Designing a minibinder against a PBS lyase HEAT domain protein

The target was a PBS lyase HEAT domain protein repeat-containing protein from Methanotrichaceae.

Target sequence: MAEEKKETGKKETPGAVPLGETEAIDALAEPQVPENLPDATWSVEELAEVVARESNMLVRANAVNALAKKGGPDVVEPLVSALKDPEDPVKANALVGLAALGRDLVQDRMAELLLDRETNEEIRGGAAWILGEMMDEKSLDILKRAAEEDESPFVRVHAKASILAHEQARVPEKK

Starting binder sequence: MKLTEEEARERRRKYKEDLIKKAKKLGIELSEEQLDGIKDSYVTRLARKKYGEEIFLKALKEVFG

This is the structural model for those sequences.
Amino acid sequence: MAEEKKETGKKETPGAVPLGETEAIDALAEPQVPENLPDATWSVEELAEVVARESNMLVRANAVNALAKKGGPDVVEPLVSALKDPEDPVKANALVGLAALGRDLVQDRMAELLLDRETNEEIRGGAAWILGEMMDEKSLDILKRAAEEDESPFVRVHAKASILAHEQARVPEKK
Amino acid sequence: MKLTEEEARERRRKYKEDLIKKAKKLGIELSEEQLDGIKDSYVTRLARKKYGEEIFLKALKEVFG
Repeated sequence: MAEEKKETGKKETPGAVPLGETEAIDALAEPQVPENLPDATWSVEELAEVVARESNMLVRANAVNALAKKGGPDVVEPLVSALKDPEDPVKANALVGLAALGRDLVQDRMAELLLDRETNEEIRGGAAWILGEMMDEKSLDILKRAAEEDESPFVRVHAKASILAHEQARVPEKK
Repeated sequence: MKLTEEEARERRRKYKEDLIKKAKKLGIELSEEQLDGIKDSYVTRLARKKYGEEIFLKALKEVFG
């Protein structure tokens, strides 16, 4: 959708009369970038609030990355919540962030998500993707259950891909 | 710049065509109906990047083939 340009209207905006004309004509005007983007110096609570309430997707995605950079057990649930974000970049950052936290922090939570039929299929598939990074017998057992039992072909494919990656990495060389 | 609805549909169409073509090289016949049962998701893009196309296509074969 192209930008809408309606300056003749019911109400006159200040920028449409004297000052707006000059600034609107300035082809060199640069886009405004928010100066106070969240980063890892913010508290977990502040970052989680941004993820929950901020309307700007880029601000939410930055908060998710900041949570992942902080690490530790306190960021796990805010990152899991971000998997429900309506925007793919926010969800992808959350998924990658959870994977980066490592097995000790996230394995049990990812297993819970994957095996809970009330969790939507995209999040279950993401959990399978994360478990595929862990390369241990517990994750493999969980993935095998999902590959055989999950009602969603999407989840079964992701669980199976993770199993295949496990098996290739673990198979001793015969040659 | 954001993806429009039409750009998103074209991206999805190309994704499906690419998978069908690559699956045929591995002897896998994928129908459009089977692919419609698999959500076109950021998770899939991450999986293809992490595992490569061949492992992902083998997983498709084992689920559908």

All structures and binding effects here were computed, not measured, and could be mistaken.

The first trial made the binder edits Lys58→Trp and Ala59→Trp. Lys58 had grazed the target's Leu164, and Ala59 had rested against its Lys160 and Ala161. Carrying both edits, the binder was predicted to attach much less firmly, so the starting sequence remained the working design, the basis for further edits. Trp58 found no steady partner, while Trp59 lay against target Ala161, Leu164 and Ala165. An indole ring may have been too bulky for the alanine's place.

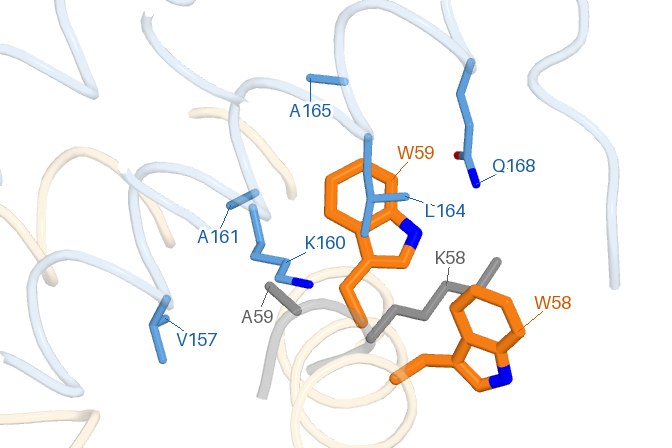
Lys58→Trp and Ala59→Trp near target Lys160, Ala161 and Leu164, with old side chains gray, new ones orange and target residues blue. These views use one predicted model apiece and draw its polar contacts as dashes; the text goes by what most predictions agree on, which may be fewer bonds.

The second trial combined Tyr42→Arg, Thr44→Met, Leu46→Trp and Tyr51→Val. On the target, Tyr42 had covered Asp88, Lys91, Ala92, Leu95 and Glu122, and Leu46 had met Val96 and Trp129. Thr44 and Tyr51 had hydrogen bonded to target His158 and Ser162, respectively. With these edits, predicted affinity fell, and they were dropped. Arg42 reached only target Asp88, and the hydrogen bonds from positions 44, 46 and 51 vanished. The cost could not be assigned to any one edit.

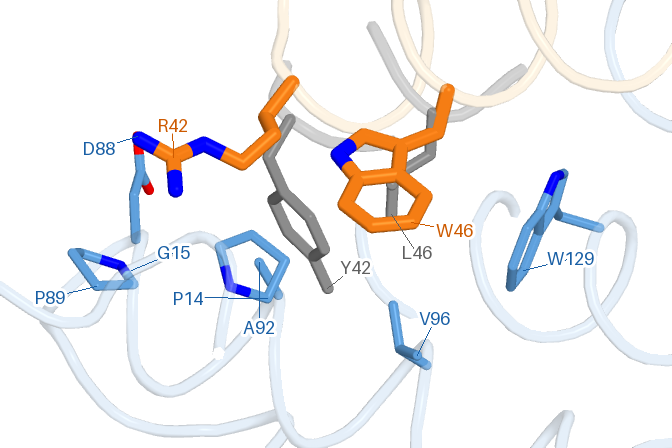
Tyr42→Arg and Leu46→Trp near target Asp88, Ala92, Val96 and Trp129.

The third trial made Gly37→Ile, Tyr42→Pro, Thr44→Gly and Ala59→Val. Gly37 had only brushed the target's Pro153, and the others had the contacts already described. The result was predicted to be a weaker binder than the working design and was set aside. Ile37 gained target Pro153, Phe154 and Val157, but Pro42 covered less than tyrosine and Gly44 scarcely reached target His158. Proline and glycine together may have unsettled the start of the binder's third helix.

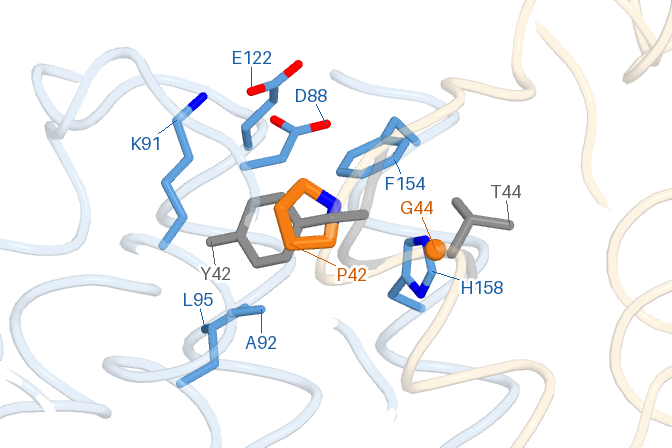
Tyr42→Pro and Thr44→Gly near target Asp88, Ala92 and His158.

The fourth trial paired Arg12→His with Lys50→Arg. Arg12 had no steady target contact, whereas Lys50 had lain against the target's Trp129, hydrogen bonded to its backbone and formed a salt bridge with target Glu133. Carrying the pair, the binder was expected to attach about as firmly as before, and the working design stood. His12 stayed off the target, and Arg50 reproduced the lysine's interactions, plausibly because both are long and positively charged.

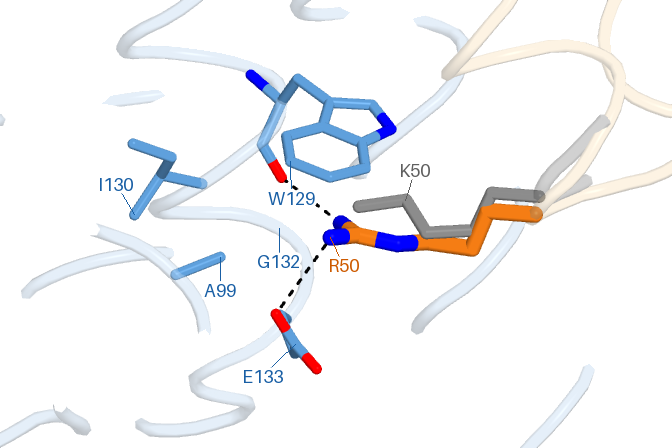
Lys50→Arg near target Trp129 and Glu133.

The fifth trial made Lys39→Glu and Val43→Ile. Lys39 had touched the target's Glu121, Glu122 and Phe154, and Val43 its Gly126, Phe154 and His158. With these edits, computed affinity stayed about where it was, and neither was kept. Glu39 lost steady contact, as might be expected of an acid beside acids, while Ile43 added target Glu122, Gly125 and Trp129. The effects may have cancelled, or both may have been small.

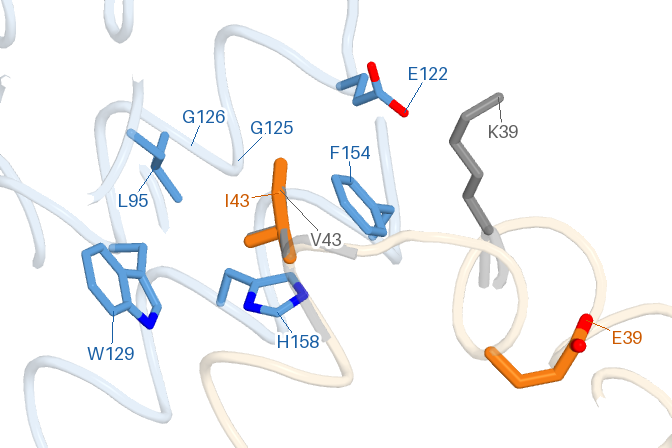
Lys39→Glu and Val43→Ile near target Glu122, Gly126 and Phe154.

The sixth trial combined Lys39→Ser, Tyr42→Ala, Phe56→Tyr and Val63→Met. Lys39 and Tyr42 had both reached the target's Glu122, Phe56 had touched its Val157, and Val63 its Arg156 and Val157. This binder was predicted to be far weaker than the working design and was discarded. Tyr56 and Met63 gained neighbors, but Ala42 retained only target Asp88 and Ala92, and the binder's hydrogen bonds to target Glu122 and Trp129 disappeared. Alanine may have offered too little surface, though other edits could have contributed.

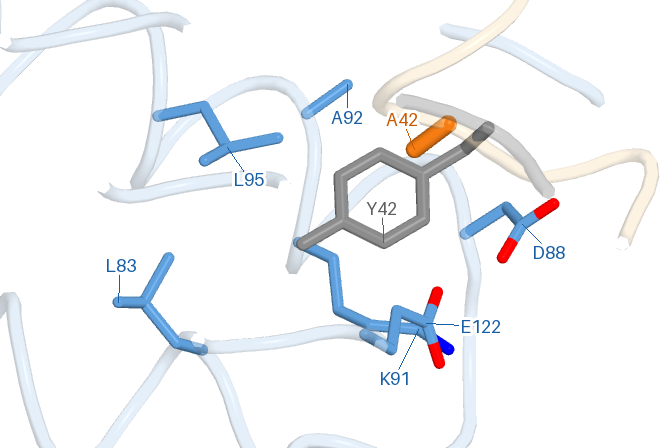
Tyr42→Ala near target Asp88, Lys91, Ala92 and Leu95.

The seventh trial made Tyr42→Val and Thr44→Val, replacing the ring that spanned the target's Asp88, Lys91, Ala92, Leu95 and Glu122 and the hydroxyl bonded to its His158. Carrying both valines, the binder was predicted to attach more firmly, and it became the working design. Val42 kept target Asp88, Lys91 and Ala92, Val44 met target Phe154, and the binder's Leu46 gained target Leu95. Compact nonpolar side chains may have seated the helix better, even without the threonine's hydrogen bond, but neither edit was tested alone.

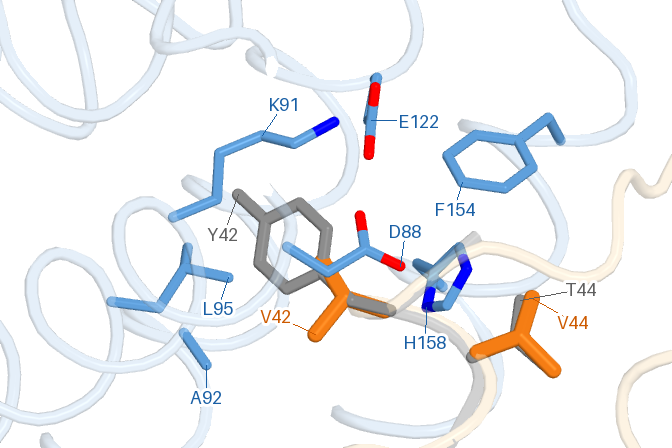
Tyr42→Val and Thr44→Val near target Lys91, Ala92, Phe154 and His158.

The eighth trial combined Ser41→Asn, Leu60→Val, Glu62→Asp and Val63→Ala. On the target, Ser41 had touched Phe154, Leu60 had met Val157, Glu62 had formed a salt bridge with Lys160, and Val63 had lain against Pro153, Arg156 and Val157. With these edits, modelled affinity fell, and they were dropped. Asp62 lost the salt bridge, probably through its shorter reach. Ala63 gained a backbone hydrogen bond to target Arg156, but the binder's Ile38 lost its nonpolar contacts.

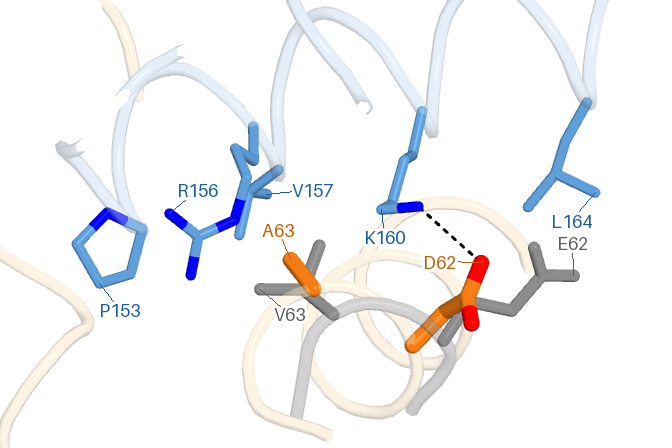
Glu62→Asp and Val63→Ala near target Arg156, Val157 and Lys160.

The ninth trial made Ser41→Phe and Val43→Ser. Both old residues had touched the target's Phe154, and Val43 also its Gly126 and His158. The binder was predicted to be much weaker than the working design, which stood. Phe41 added target Glu121 and Glu122, while Ser43 hydrogen bonded to His158 but lost the valine's other partners. A polar bond may have been a poor exchange for nonpolar packing.

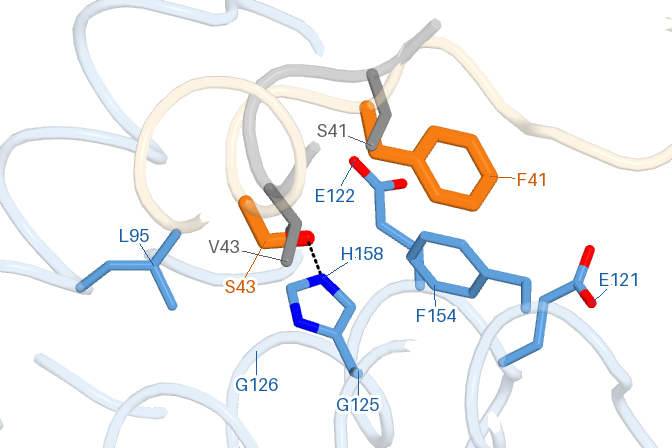
Ser41→Phe and Val43→Ser near target Glu122, Phe154 and His158.

The tenth trial paired Val43→Leu with Lys50→Asn. Val43 had sat among the target's Gly126, Phe154 and His158, and Lys50 had engaged its Trp129 and Glu133. Carrying these edits, the binder was expected to attach far less firmly, and both were discarded. Leu43 touched more of the target, but the binder's Leu46 lost target Trp129. Asn50 hydrogen bonded to target Glu133, without the salt bridge or the bond to Trp129's backbone. Crowding at position 43 and lost charge at position 50 were both plausible causes.

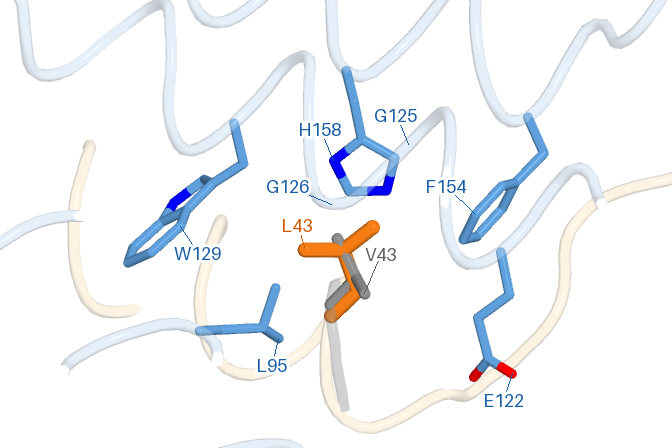
Val43→Leu near target Leu95, Gly126, Trp129 and His158.

The eleventh trial made Ser41→Phe and Leu46→Lys. Ser41 had touched the target's Phe154, and Leu46 its Leu95 and Trp129, with a backbone hydrogen bond to the latter. With this pair, predicted affinity fell sharply, and neither edit was kept. Phe41 had no steady contact this time. Lys46 lay against target Ala92, Leu95 and Trp129 without the hydrogen bond, and its charge probably suited that nonpolar patch poorly.

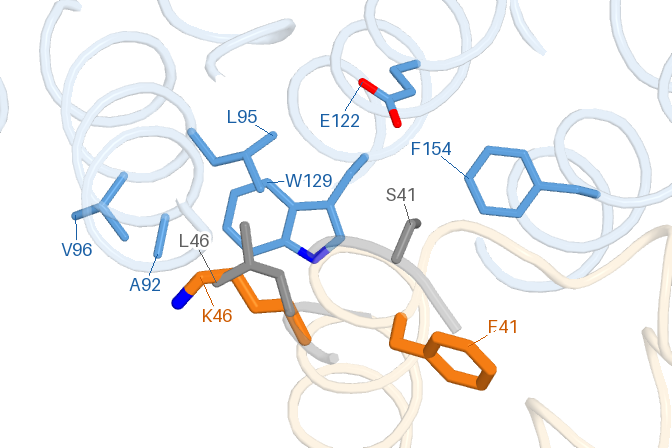
Ser41→Phe and Leu46→Lys near target Leu95, Trp129 and Phe154.

The twelfth trial combined Val43→Ile, Arg45→Lys, Leu46→Ile and Phe64→Gln. On the target, Val43 and Leu46 had met Gly126 and Trp129, respectively, Arg45 had formed a salt bridge with Asp88, and Phe64 had touched Pro153. This binder was computed to be far weaker than the working design and was set aside. The salt bridge disappeared, as did the hydrogen bonds from positions 46 and 50 to target Trp129, and Gln64 only skimmed target Pro153. Ile43 had been tolerated earlier, which suggested that the other edits mattered more.

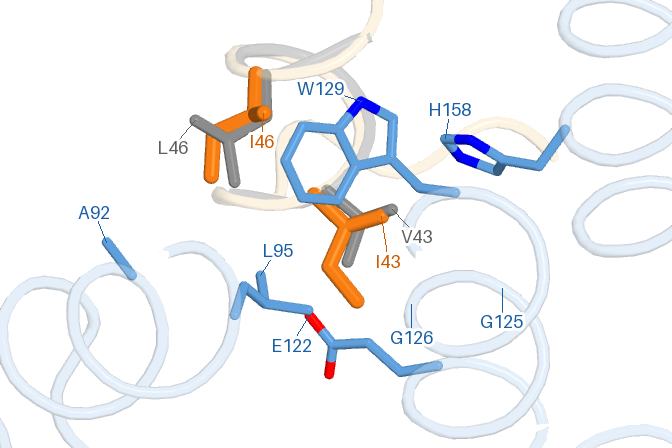
Val43→Ile and Leu46→Ile near target Leu95, Gly126 and Trp129.

The thirteenth trial made Ser41→Asn and Val42→Pro. Ser41 had met the target's Phe154, and Val42 its Asp88, Lys91 and Ala92. Carrying them, the binder was predicted to attach much less firmly, and the working design stood. Pro42 kept the valine's partners, while Asn41 made only glancing contacts. Serine often caps a helix and proline restricts the backbone, so local geometry may have suffered.

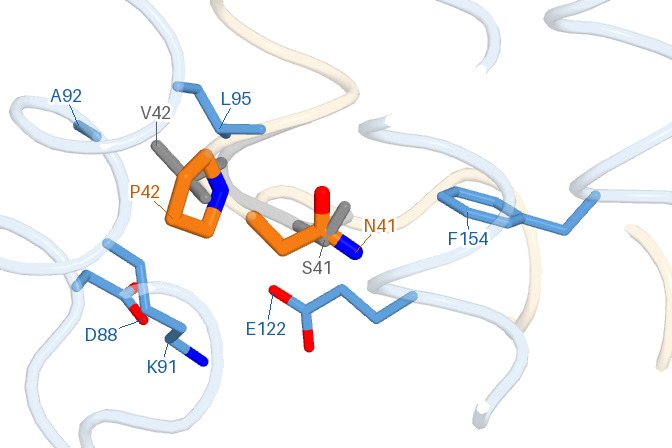
Ser41→Asn and Val42→Pro near target Asp88, Ala92 and Phe154.

The fourteenth trial paired Val42→Leu with Ile55→Leu. Val42 had touched the target's Asp88, Lys91 and Ala92, and Ile55 its Ala161, Ala165 and Gln168. With the leucines, expected affinity fell steeply, and both were dropped. Leu42 kept the same partners, and Leu55 traded target Ala161 for Leu164. The contacts did not explain so large a loss.

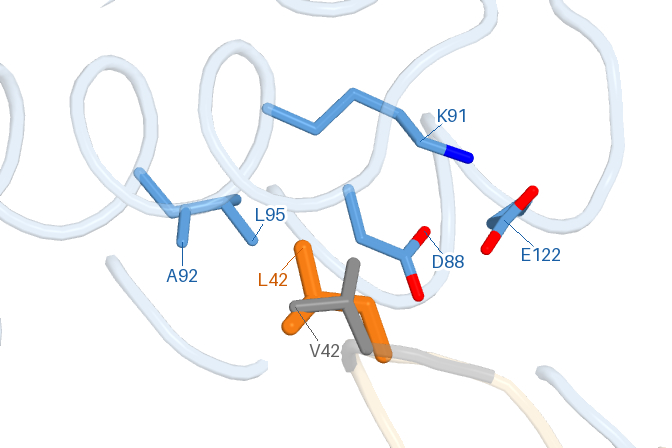
Val42→Leu near target Asp88, Lys91 and Ala92.

The fifteenth trial made Val43→Ala and Phe56→Leu. Val43 had lain against the target's Gly126, Phe154 and His158, and Phe56 against its Val157. The result was predicted to be a far weaker binder than the working design and was discarded. Both smaller side chains made only faint contact, and the binder's Ile38 lost target Pro153 and Val157. The edits probably left gaps in the interface.

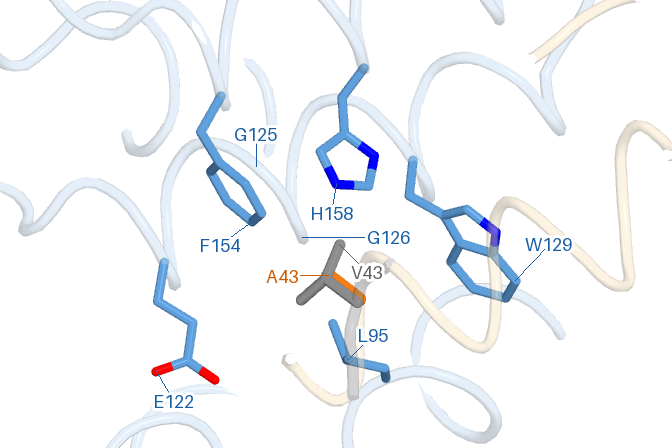
Val43→Ala near target Gly126, Phe154 and His158.

The sixteenth trial combined Ile38→Pro and Phe56→Met. Ile38, in a binder loop, had covered the target's Pro153, Phe154 and Val157, the last shared with Phe56. Carrying these edits, the binder was expected to attach much less firmly, and neither was kept. Pro38 had no steady contact and Met56 only grazed the target, so the loss probably came from uncovering this nonpolar patch.

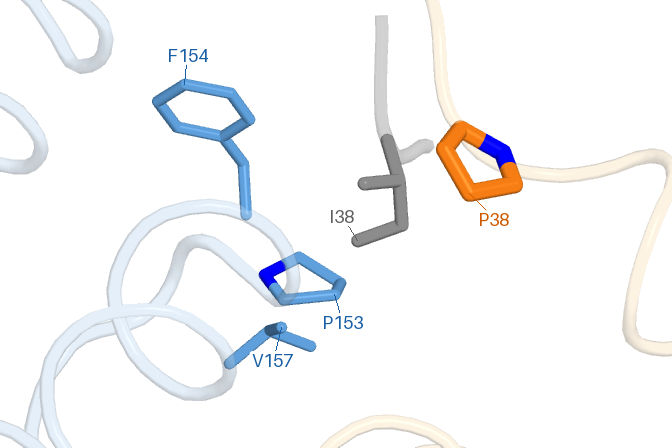
Ile38→Pro near target Pro153, Phe154 and Val157.

The seventeenth trial made Ile55→Ala and Leu60→Val. Ile55 had rested on the target's Ala161, Ala165 and Gln168, and Leu60 on its Val157. With this pair, modelled affinity fell markedly, and the working design stood. Val60 still met target Val157, but Ala55 hardly reached the surface. The target's small alanines probably needed a larger partner.

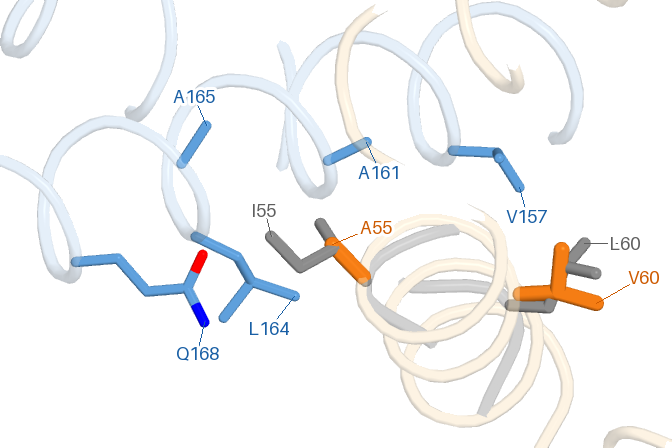
Ile55→Ala and Leu60→Val near target Val157, Ala161 and Ala165.

The eighteenth trial combined Arg12→Phe, Lys39→Arg, Val42→Tyr and Ala59→Leu. Arg12 had no steady partner. On the target, Lys39 had brushed Phe154, Val42 had met Asp88, Lys91 and Ala92, and Ala59 had touched Lys160 and Ala161. This binder was predicted to be much weaker than the working design and was dropped. It shifted on the target, with Phe12 meeting target Asp88 and Pro89, Arg39 making no steady contact and the binder's Arg45 losing its salt bridge. The added bulk may have forced the move.

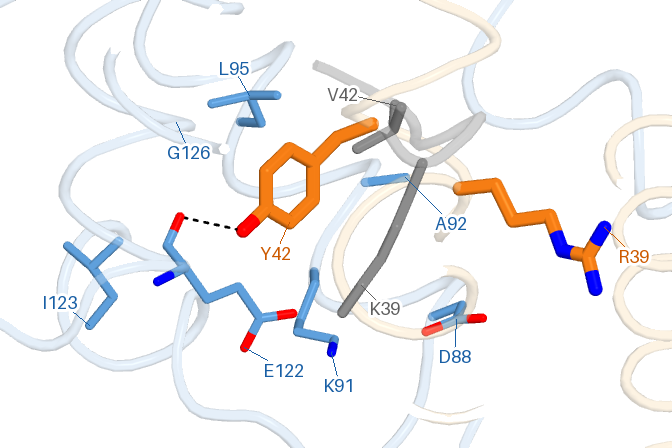
Lys39→Arg and Val42→Tyr near target Lys91, Leu95 and Glu122.

The nineteenth trial made Ala8→Lys, Tyr15→Met, Lys50→Arg and Phe64→Leu. Ala8 and Tyr15 had no steady target contact, Lys50 had engaged the target's Trp129 and Glu133, and Phe64 had touched its Pro153. Carrying these edits, the binder was predicted to attach more firmly, and it became the working design. Lys8 and Met15 stayed off the target, Arg50 kept the lysine's interactions, and Leu64 only skimmed target Pro153. Elsewhere, the binder's Met1 gained a backbone hydrogen bond to target Glu87, and Lys39 regained target Glu121 and Glu122. The edited residues' own contacts did not explain the gain, which may have been indirect.

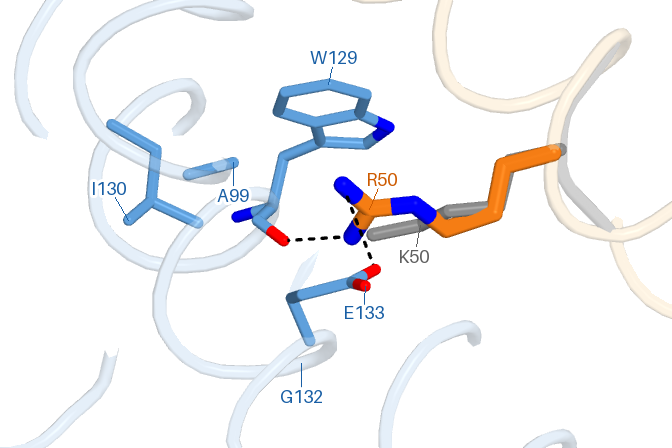
Lys50→Arg near target Trp129 and Glu133.

That design was the best overall, carrying Ala8→Lys, Tyr15→Met, Tyr42→Val, Thr44→Val, Lys50→Arg and Phe64→Leu. It was predicted to bind far better than the starting design, and its interface was modelled with confidence.

Final binder sequence: MKLTEEEKRERRRKMKEDLIKKAKKLGIELSEEQLDGIKDSVVVRLARKRYGEEIFLKALKEVLG

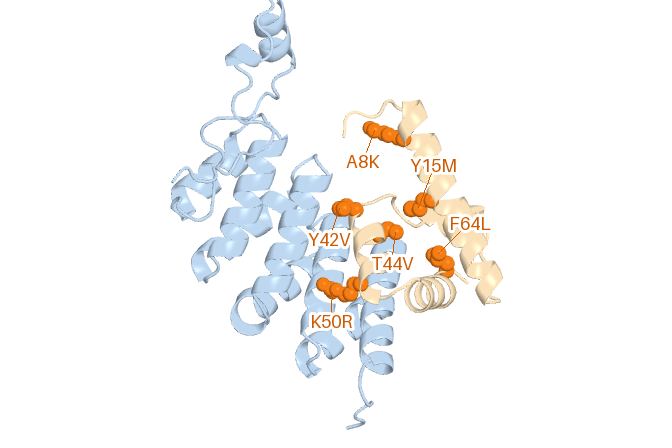
The final complex, with the target pale blue, the binder pale orange and side chains that differ from the start as orange spheres.

Because edits always came in groups, the preferences at single positions remained inferences. The predictions favored closely fitted nonpolar side chains in the binder's loop and third helix: Ile38 on target Pro153, Phe154 and Val157, Val42 on target Asp88 and Ala92, Val43 among target Gly126, Phe154 and His158, Val44 on target Phe154, and Leu46 on target Leu95 and Trp129. Along the fourth helix, they favored Ile55 and a small Ala59 by target Ala161, with Phe56, Leu60 and Val63 around target Val157.

Among polar groups, the predictions favored a small Ser41 by target Glu122, a long positive side chain at binder position 50 for target Trp129 and Glu133, the hydroxyl of Tyr51 for target Ser162, and Glu62 reaching target Lys160. They disfavored designs with proline at binder positions 38 or 42, larger residues at 41 or 59, smaller ones at 43, 55 or 56, or a charge at 46. Even swaps between similar nonpolar residues could accompany large predicted losses, so this target appeared to reward matching shape more than added contact.